Mutations in a nanobody designed against a bacterial RidA family protein

The site on this bacterial RidA family protein posed a mixed chemical problem. A helix presented an aspartate among alanines and a leucine, while nearby loops exposed prolines and phenylalanines. A binder therefore had to cover nonpolar surface while accommodating a charged group that is costly to strip of water. All structures and effects on binding were computed with a model rather than measured.

Target sequence: MTTRHMPDLGTLDYIPAAAMADLGFSSVVISDGLVFVSGVAPIQGPEFAIVGAGDLGSQCEYVLKVLAGSLESVGSSAREILDITVYLTGTTEIGSKYTEIAPQLAAFVGEDRPTATAVGVTSLFLPEQQIEIRAVAKVSQ

Starting nanobody: EVQLVESGGGVVQPGGSLRLSCVASRIAFGYKSMAWYRQTPGNQRDWLATILGKGSTFYADSVKGRFTVSRDNAKNTVYLQMNSLRPEDTALYYCRDFTDDYWGQGTLVTVSS

In silico complex, binder last:
């Protein structure tokens, strides 16, 4: 059975559910005990405002908060993440960018470390966006 | 090269109406998300309204109920209908393609008694 969710994340003021629908995606899809989370971007509200312009660490912090909230809203958590993909803007120095935010990721996932990919891309949804994180998790027991 | 051109600005009395247009050249709007902003001297641009590719619209609280954004994709045009205008609506008005970060040069709206 497959269910689709666009949770209300309260004061995080993420992308509105109606905007995601217009753009053709769901925030979270659950199927057969697996939780698929759309790439989380540092974007707030119906104006699609960038969070943390020029500051990769601030963008990562916001993205992880939204990811945590999305997982928790459907009975999952960062501890249940199985796989994570980190998209970083840039054509060089991607290892240095990953190393910059690696402590934030380590604190977020804790000891239950997921499989991971980090990759550089030329651009993301907004011109000032430096990071996007996609995750696959399981539902909590 | 994409160009966005705003038009329809002018001088109106308080309580009046204006309709702004934003026309894109060299690219179809189609799926593009477009927004309207305004700017007063010495201030940053303020977001007013967003229209998404399938027609969903969003408004800043300051203009909700008075302004309406719409689009005509056949004409590559986005509109801002401004009703019940107030002196504080006096500004330079811009349209924006915020995903590719294109801005127009702006059209001036002056609301004065």
């Amino acid at each position: 059975m497959t269910t689709r969710h666009m949770p209300d994340l309260g004061t995080l003021d993420y992308i509105p559910a109606a905007a995601m629908a217009d753009l053709g995606f769901s925030s979270v899809v659950i199927s057969d005990g697996l939780v698929f989370v759309s790439g989380v971007a540092p974007i707030q509200g119906p104006e699609f405002a960038i969070v943390g312009a020029g500051d990769l660490g601030s963008q990562c912090e916001y993205v992880l908060k939204v990811l945590a909230g999305s997982l928790e809203s459907v009975g999952s958590s960062a501890r249940e993440i199985l796989d994570i993909t980190v998209y970083l803007t840039g054509t060089t120095e991607i290892g240095s960018k990953y190393t910059e935010i690696a402590p934030q990721l380590a604190a977020f996932v804790g000891e239950d470390r997921p499989t991971a990919t980090a990759v550089g891309v030329t651009s993301l949804f907004l011109p000032e966006q430096q990071i996007e994180i996609r995750a696959v998790a399981k539902v909590s027991q | 090269e994409v160009q966005l051109v705003e038009s329809g600005g002018g001088v109106v009395q308080p309580g009046g109406s204006l309709r702004l247009s934003c026309v894109a050249s060299r690219i179809a709007f189609g799926y593009k998300s477009m927004a309207w902003y305004r700017q007063t001297p010495g201030n940053q641009r303020d977001w007013l309204a967003t229209i998404l590719g399938k027609g969903s619209t969003f408004y800043a609280d300051s203009v909700k109920g008075r302004f309406t954004v719409s689009r005509d994709n056949a004409k590559n045009t986005v509109y801002l209908q401004m009703n019940s205008l107030r002196p504080e609506d006096t500004a330079l008005y811009y349209c924006r393609d915020f995903t590719d970060d294109y801005w127009g040069q702006g059209t001036l709206v002056t609301v004065s008694s």

Residues are numbered sequentially along each chain, without an antibody numbering scheme. Initially, the nanobody's CDR2 loop surrounded target Asp22, its CDR3 loop met target Phe48, Phe125 and Pro127, and its framework Trp47 rested on target Pro46 and Glu47. Each step mutated the best nanobody so far, termed the parent sequence, and was compared with it.

1. L52H in CDR2, combined with D101F in CDR3, came out far behind in the prediction. Leu52 had nestled against target Ala19, Asp22 and Phe48, and Asp101 against target Pro127, but the mutant could not be placed reliably. A polar imidazole may have suited the leucine's surroundings poorly, although the two mutations could not be separated. Both were discarded.

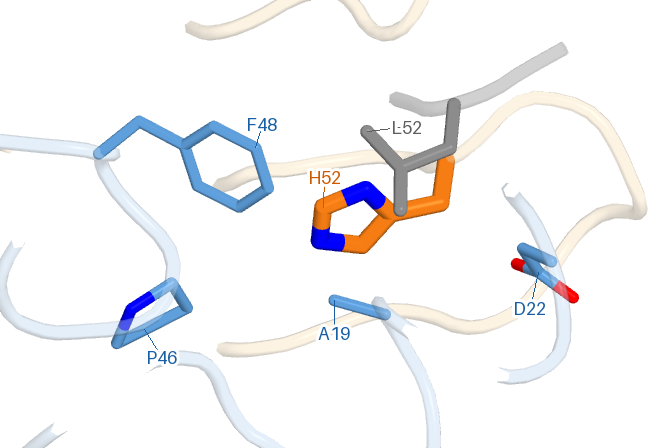
L52H near target Ala19, Asp22, Pro46 and Phe48, with the old side chain gray, the new one orange and the target blue. Each close-up shows one of several predicted models, with close polar atoms joined by dashes; the text goes by what most predictions agree on, which may be fewer bonds.

2. G53A made the nanobody less likely to bind, by the model, and was not kept. The backbone of Gly53 in CDR2 had hydrogen-bonded to target Asp22, whereas alanine only grazed that residue. The bond was apparently lost without compensation.

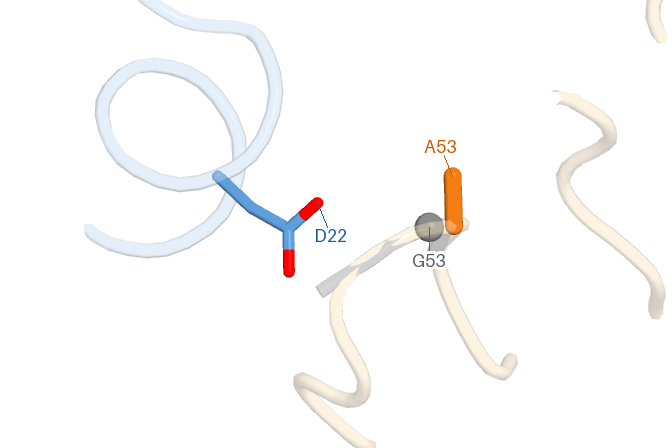
G53A beside target Asp22.

3. L52Y and S56N together fell far behind in the prediction and were dropped. Ser56 in CDR2 had bonded to target Asp22 through both side chain and backbone, and the mutant had no dependable binding arrangement. The larger ring at 52, the loss of the serine hydroxyl, or both could have been responsible.

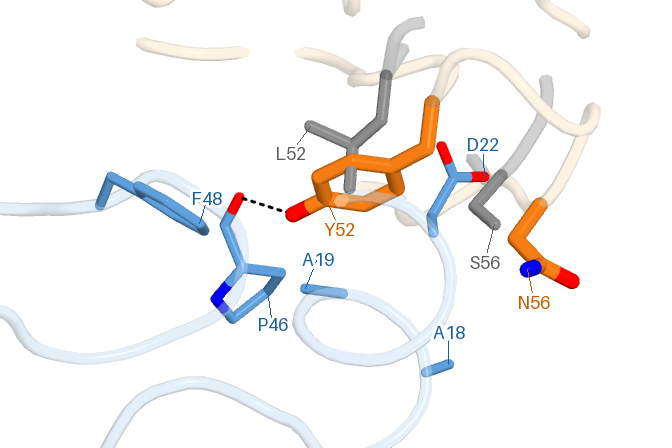
L52Y and S56N with target Ala18, Ala19, Asp22, Pro46 and Phe48.

4. With K54R in CDR2, the model judged binding more likely. Arginine preserved the lysine's backbone hydrogen bond and packing with target Asp22, and added bonds to the backbone of target Ala21 and Asp22. Its guanidinium group, well suited to carbonyl oxygens, plausibly supplied the gain. This became the parent sequence.

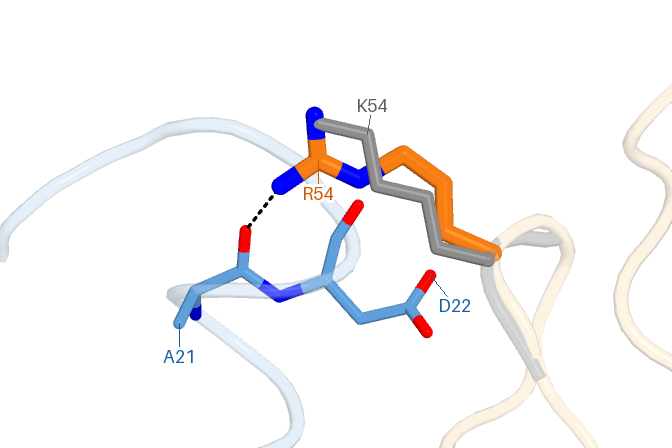
K54R beside target Ala21 and Asp22.

5. The pair S56T and T99Q came out ahead in the prediction, and both were carried forward. Thr56 retained the hydrogen bonds to target Asp22 and also reached target Ala18, presumably through its added methyl group. In CDR3, Gln99 lay against target Phe125 as threonine had. The new contact suggested a contribution from Thr56, but neither mutation was isolated.

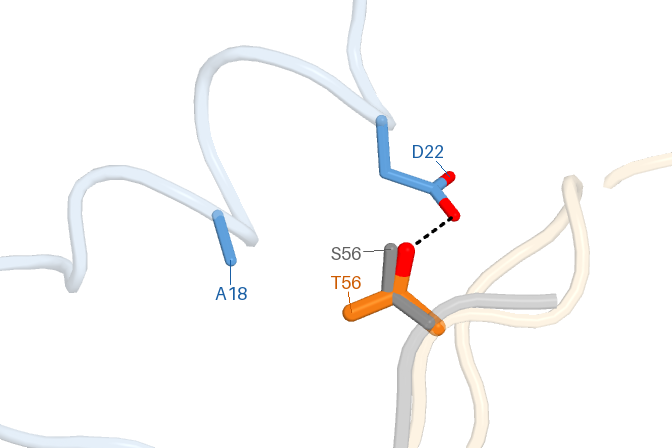
S56T with target Ala18 and Asp22.

6. G55K in CDR2 with D100T in CDR3 left the design less likely to bind, by the model, and the parent sequence stood. Lys55 lost the glycine's backbone hydrogen bond to target Asp22, while residue 100 only brushed target Pro127 before and after. The missing bond was the more evident explanation, though an effect of D100T could not be excluded.

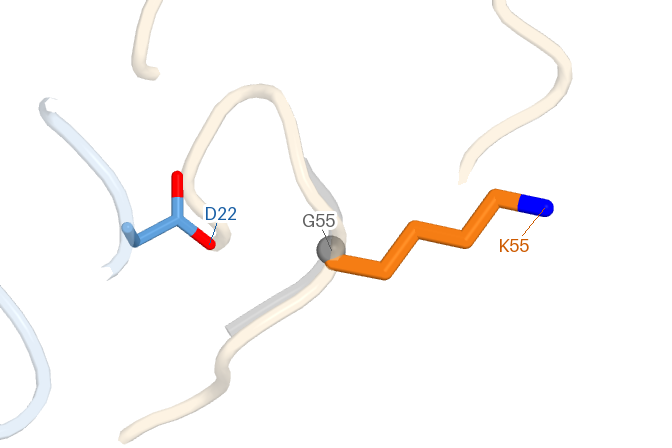
G55K beside target Asp22.

7. F98V in CDR3 finished far behind in the prediction and was rejected. Phe98 had lain against target Phe48 and Leu126, and with valine the model found no convincing complex. The shorter side chain probably could not cover the same hydrophobic surface.

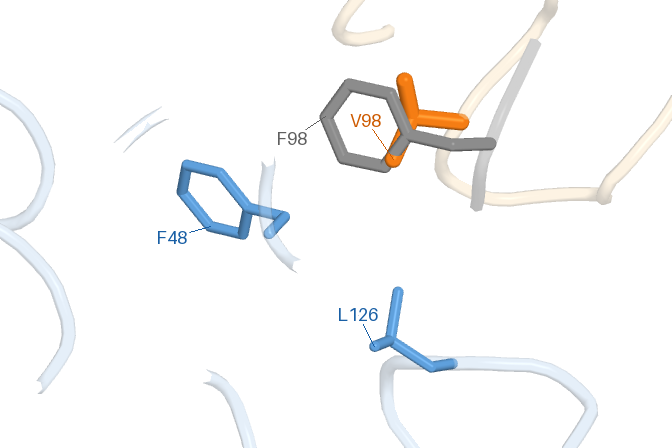
F98V, laid onto the parent's pose, with target Phe48 and Leu126.

8. The model rated Q99Y less likely to bind, so glutamine stayed. Both side chains rested against target Phe125, and the contacts did not explain the decline. Placing an aromatic ring beside another brought no automatic benefit.

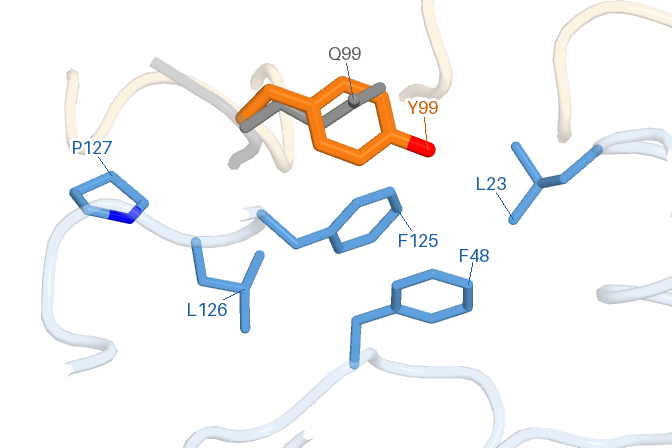
Q99Y among target Leu23, Phe48, Phe125, Leu126 and Pro127.

9. L52Y, now alone, came out behind in the prediction and was set aside. Tyrosine kept the leucine's contacts with target Ala19, Asp22 and Phe48, reached target Leu23 and hydrogen-bonded to the backbone of target Pro46. These additions did not account for the loss, which may have reflected crowding or the cost of burying a hydroxyl.

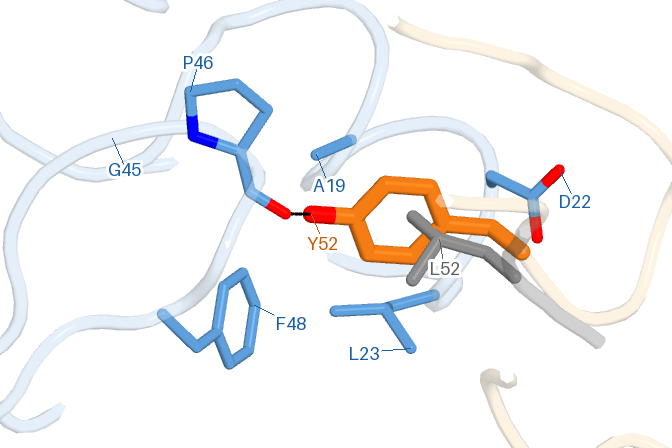
L52Y among target Ala19, Asp22, Leu23, Pro46 and Phe48.

10. G53P was more likely to bind, by the model, and became the parent sequence. Gly53 had by then only slight contact with target Asp22, so there was little to lose, and proline settled against target Leu23. Its ring supplied a nonpolar contact that alanine had not, and may also have stiffened the loop.

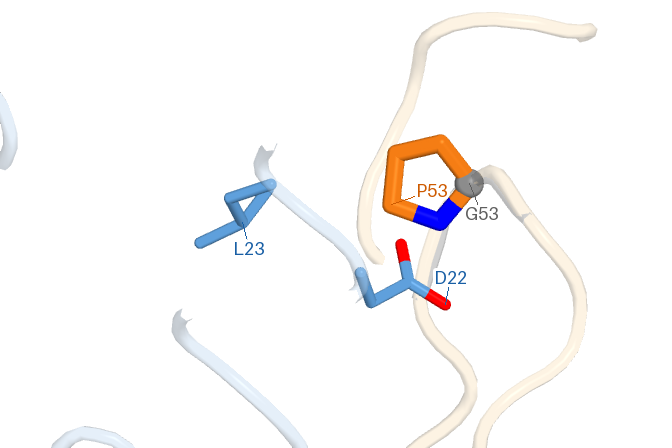
G53P with target Asp22 and Leu23.

11. G55L left the prediction essentially unchanged and was not adopted. Leucine maintained the backbone hydrogen bond to target Asp22, and the binder's Arg54 regained a bond to the backbone of target Ala21. Together with step 6, this suggested that the backbone interaction at 55 mattered more than having glycine there.

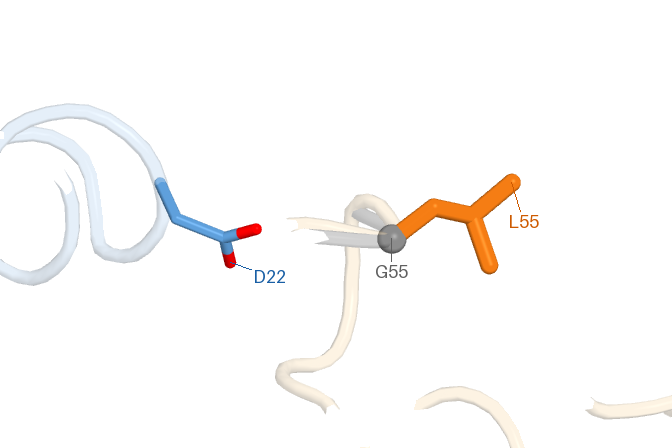
G55L beside target Asp22.

12. F98V, repeated on the proline-containing parent sequence, came out behind in the prediction, though by less than before. Valine this time touched target Phe48, as phenylalanine did, but presumably covered less of it. Phe98 was retained.

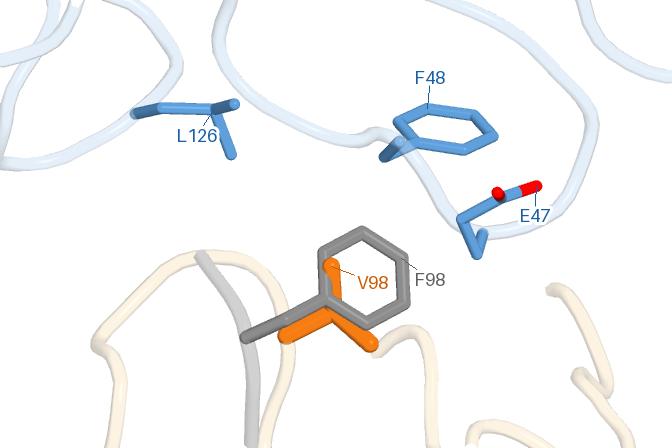
F98V with target Glu47, Phe48 and Leu126.

13. L52T made binding far less likely, by the model, and was discarded. The parent's leucine had bridged target Ala19, Asp22 and Phe48, whereas the mutant's position on the target was uncertain. Threonine was probably too short and too polar to fill the space between helix and loop.

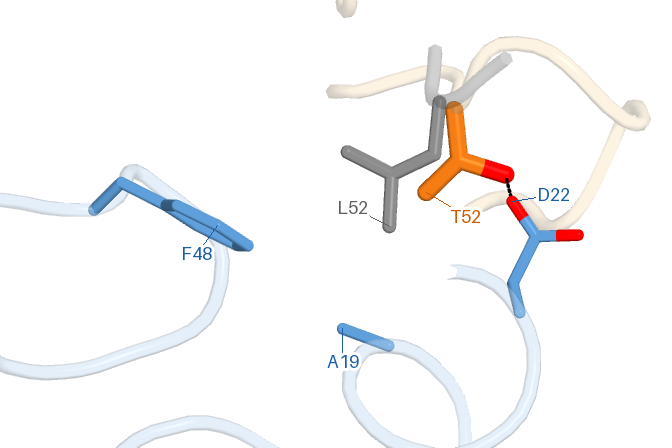
L52T near target Ala19, Asp22 and Phe48.

14. After D101N, the prediction stayed about level, and the parent sequence was kept. Asparagine only skimmed target Pro127, against which aspartate had rested. Neither the negative charge nor that contact appeared to contribute much.

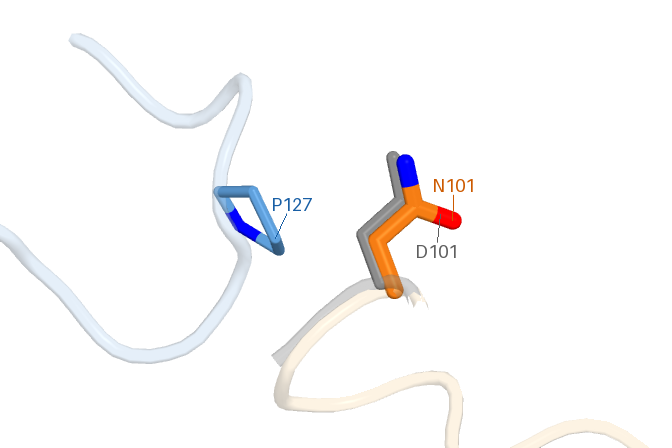
D101N beside target Pro127.

15. The reversion R54K was about as likely to bind as its parent, by the model, and arginine remained. Both residues lay against target Asp22 and bonded to it through their backbone. The extra arginine bonds of step 4 were absent from this parent, which may explain why the two had become interchangeable.

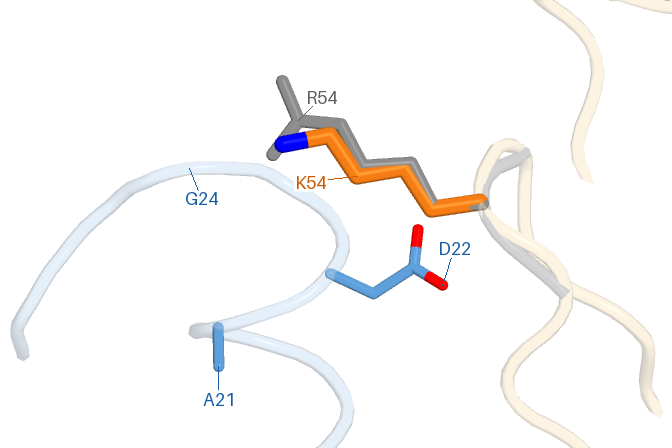
R54K with target Ala21, Asp22 and Gly24.

16. The prediction put T56N far behind, and it was rejected. Thr56 had touched target Ala18 and hydrogen-bonded to target Asp22, but the mutant yielded no trustworthy complex. Although asparagine can also donate hydrogen bonds, its longer amide probably could not reproduce the geometry of a serine or threonine hydroxyl. The same substitution may have contributed in step 3.

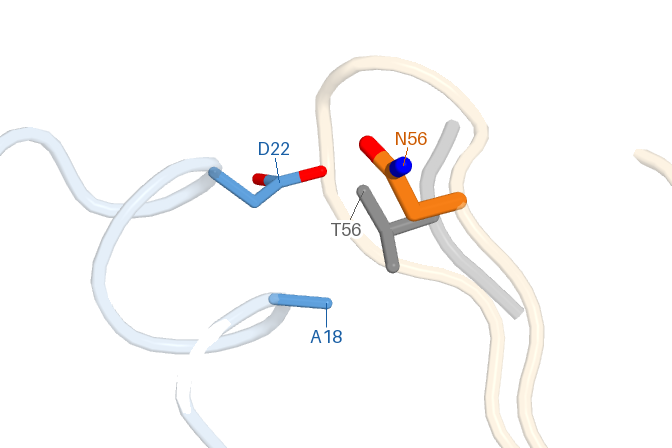
T56N, laid onto the parent's pose, with target Ala18 and Asp22.

17. With F98S, the design was far less likely to bind, by the model, so phenylalanine stayed. Serine lost the contact with target Phe48 and scarcely reached target Leu126, while the binder's Asp101 lost its packing with target Pro127. A small polar residue seemed unable to hold CDR3 against this hydrophobic patch.

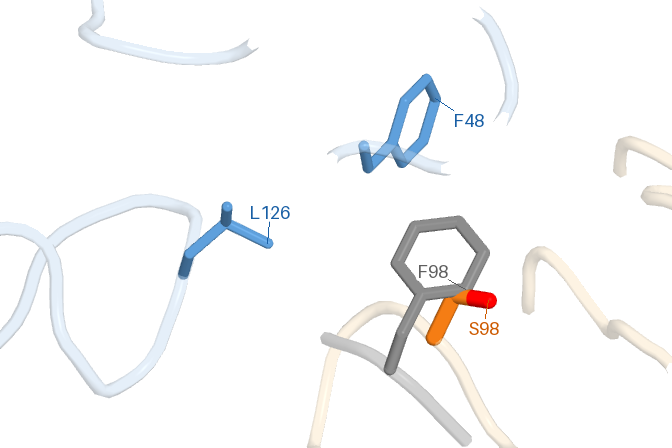
F98S near target Phe48 and Leu126.

18. R54H came out far behind in the prediction and was not kept. The nanobody adopted a different pose, in which His54 had left target Asp22 and only grazed target Phe125. A short, mostly neutral ring may have been a poor substitute for a flexible, positive side chain beside the aspartate.

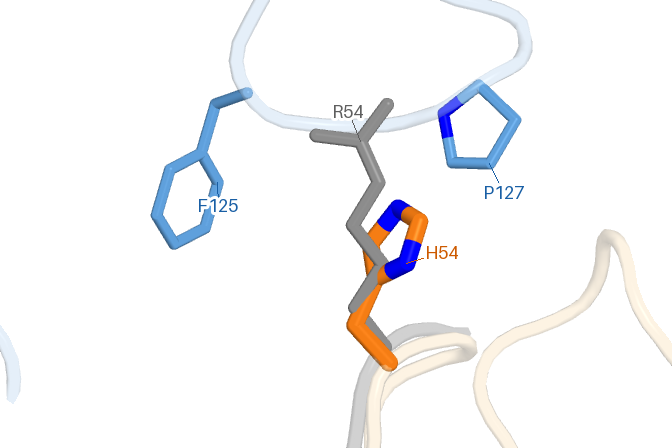
R54H near target Phe125 and Pro127, with the old binder laid onto the new pose.

The best design was that of step 10, carrying G53P, K54R, S56T and T99Q. It came out far ahead of the starting nanobody in the prediction, and its interface was modelled with confidence.

Final nanobody: EVQLVESGGGVVQPGGSLRLSCVASRIAFGYKSMAWYRQTPGNQRDWLATILPRGTTFYADSVKGRFTVSRDNAKNTVYLQMNSLRPEDTALYYCRDFQDDYWGQGTLVTVSS

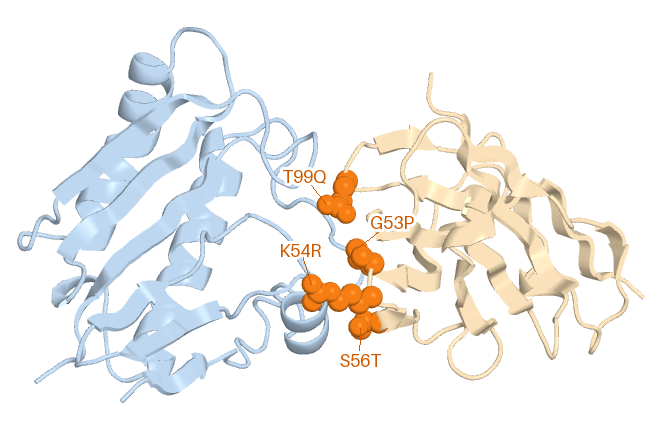
The final complex, with the target pale blue, the binder pale orange and side chains that differ from the start as orange spheres.

The predictions favored a binder that surrounded target Asp22 with hydrogen bonds and covered the neighboring nonpolar surface. Binder residues 54 to 56 supplied backbone bonds, with arginine or lysine preferred at 54, glycine or leucine tolerated at 55, and a small hydroxyl side chain at 56. Leu52 fitted between the target's helix and Phe48, Pro53 met target Leu23, and Phe98 provided a large hydrophobic partner for target Phe48. The binder's Trp47, Thr50 and Phe58 completed the interface around target Pro46 but were never varied.

The model disfavored threonine or tyrosine at 52, alanine at 53, histidine at 54, asparagine at 56, smaller residues at 98 and tyrosine in place of Gln99, while accepting either aspartate or asparagine at 101. Overall, the predictions favored well-fitted nonpolar side chains around an intact set of bonds to target Asp22.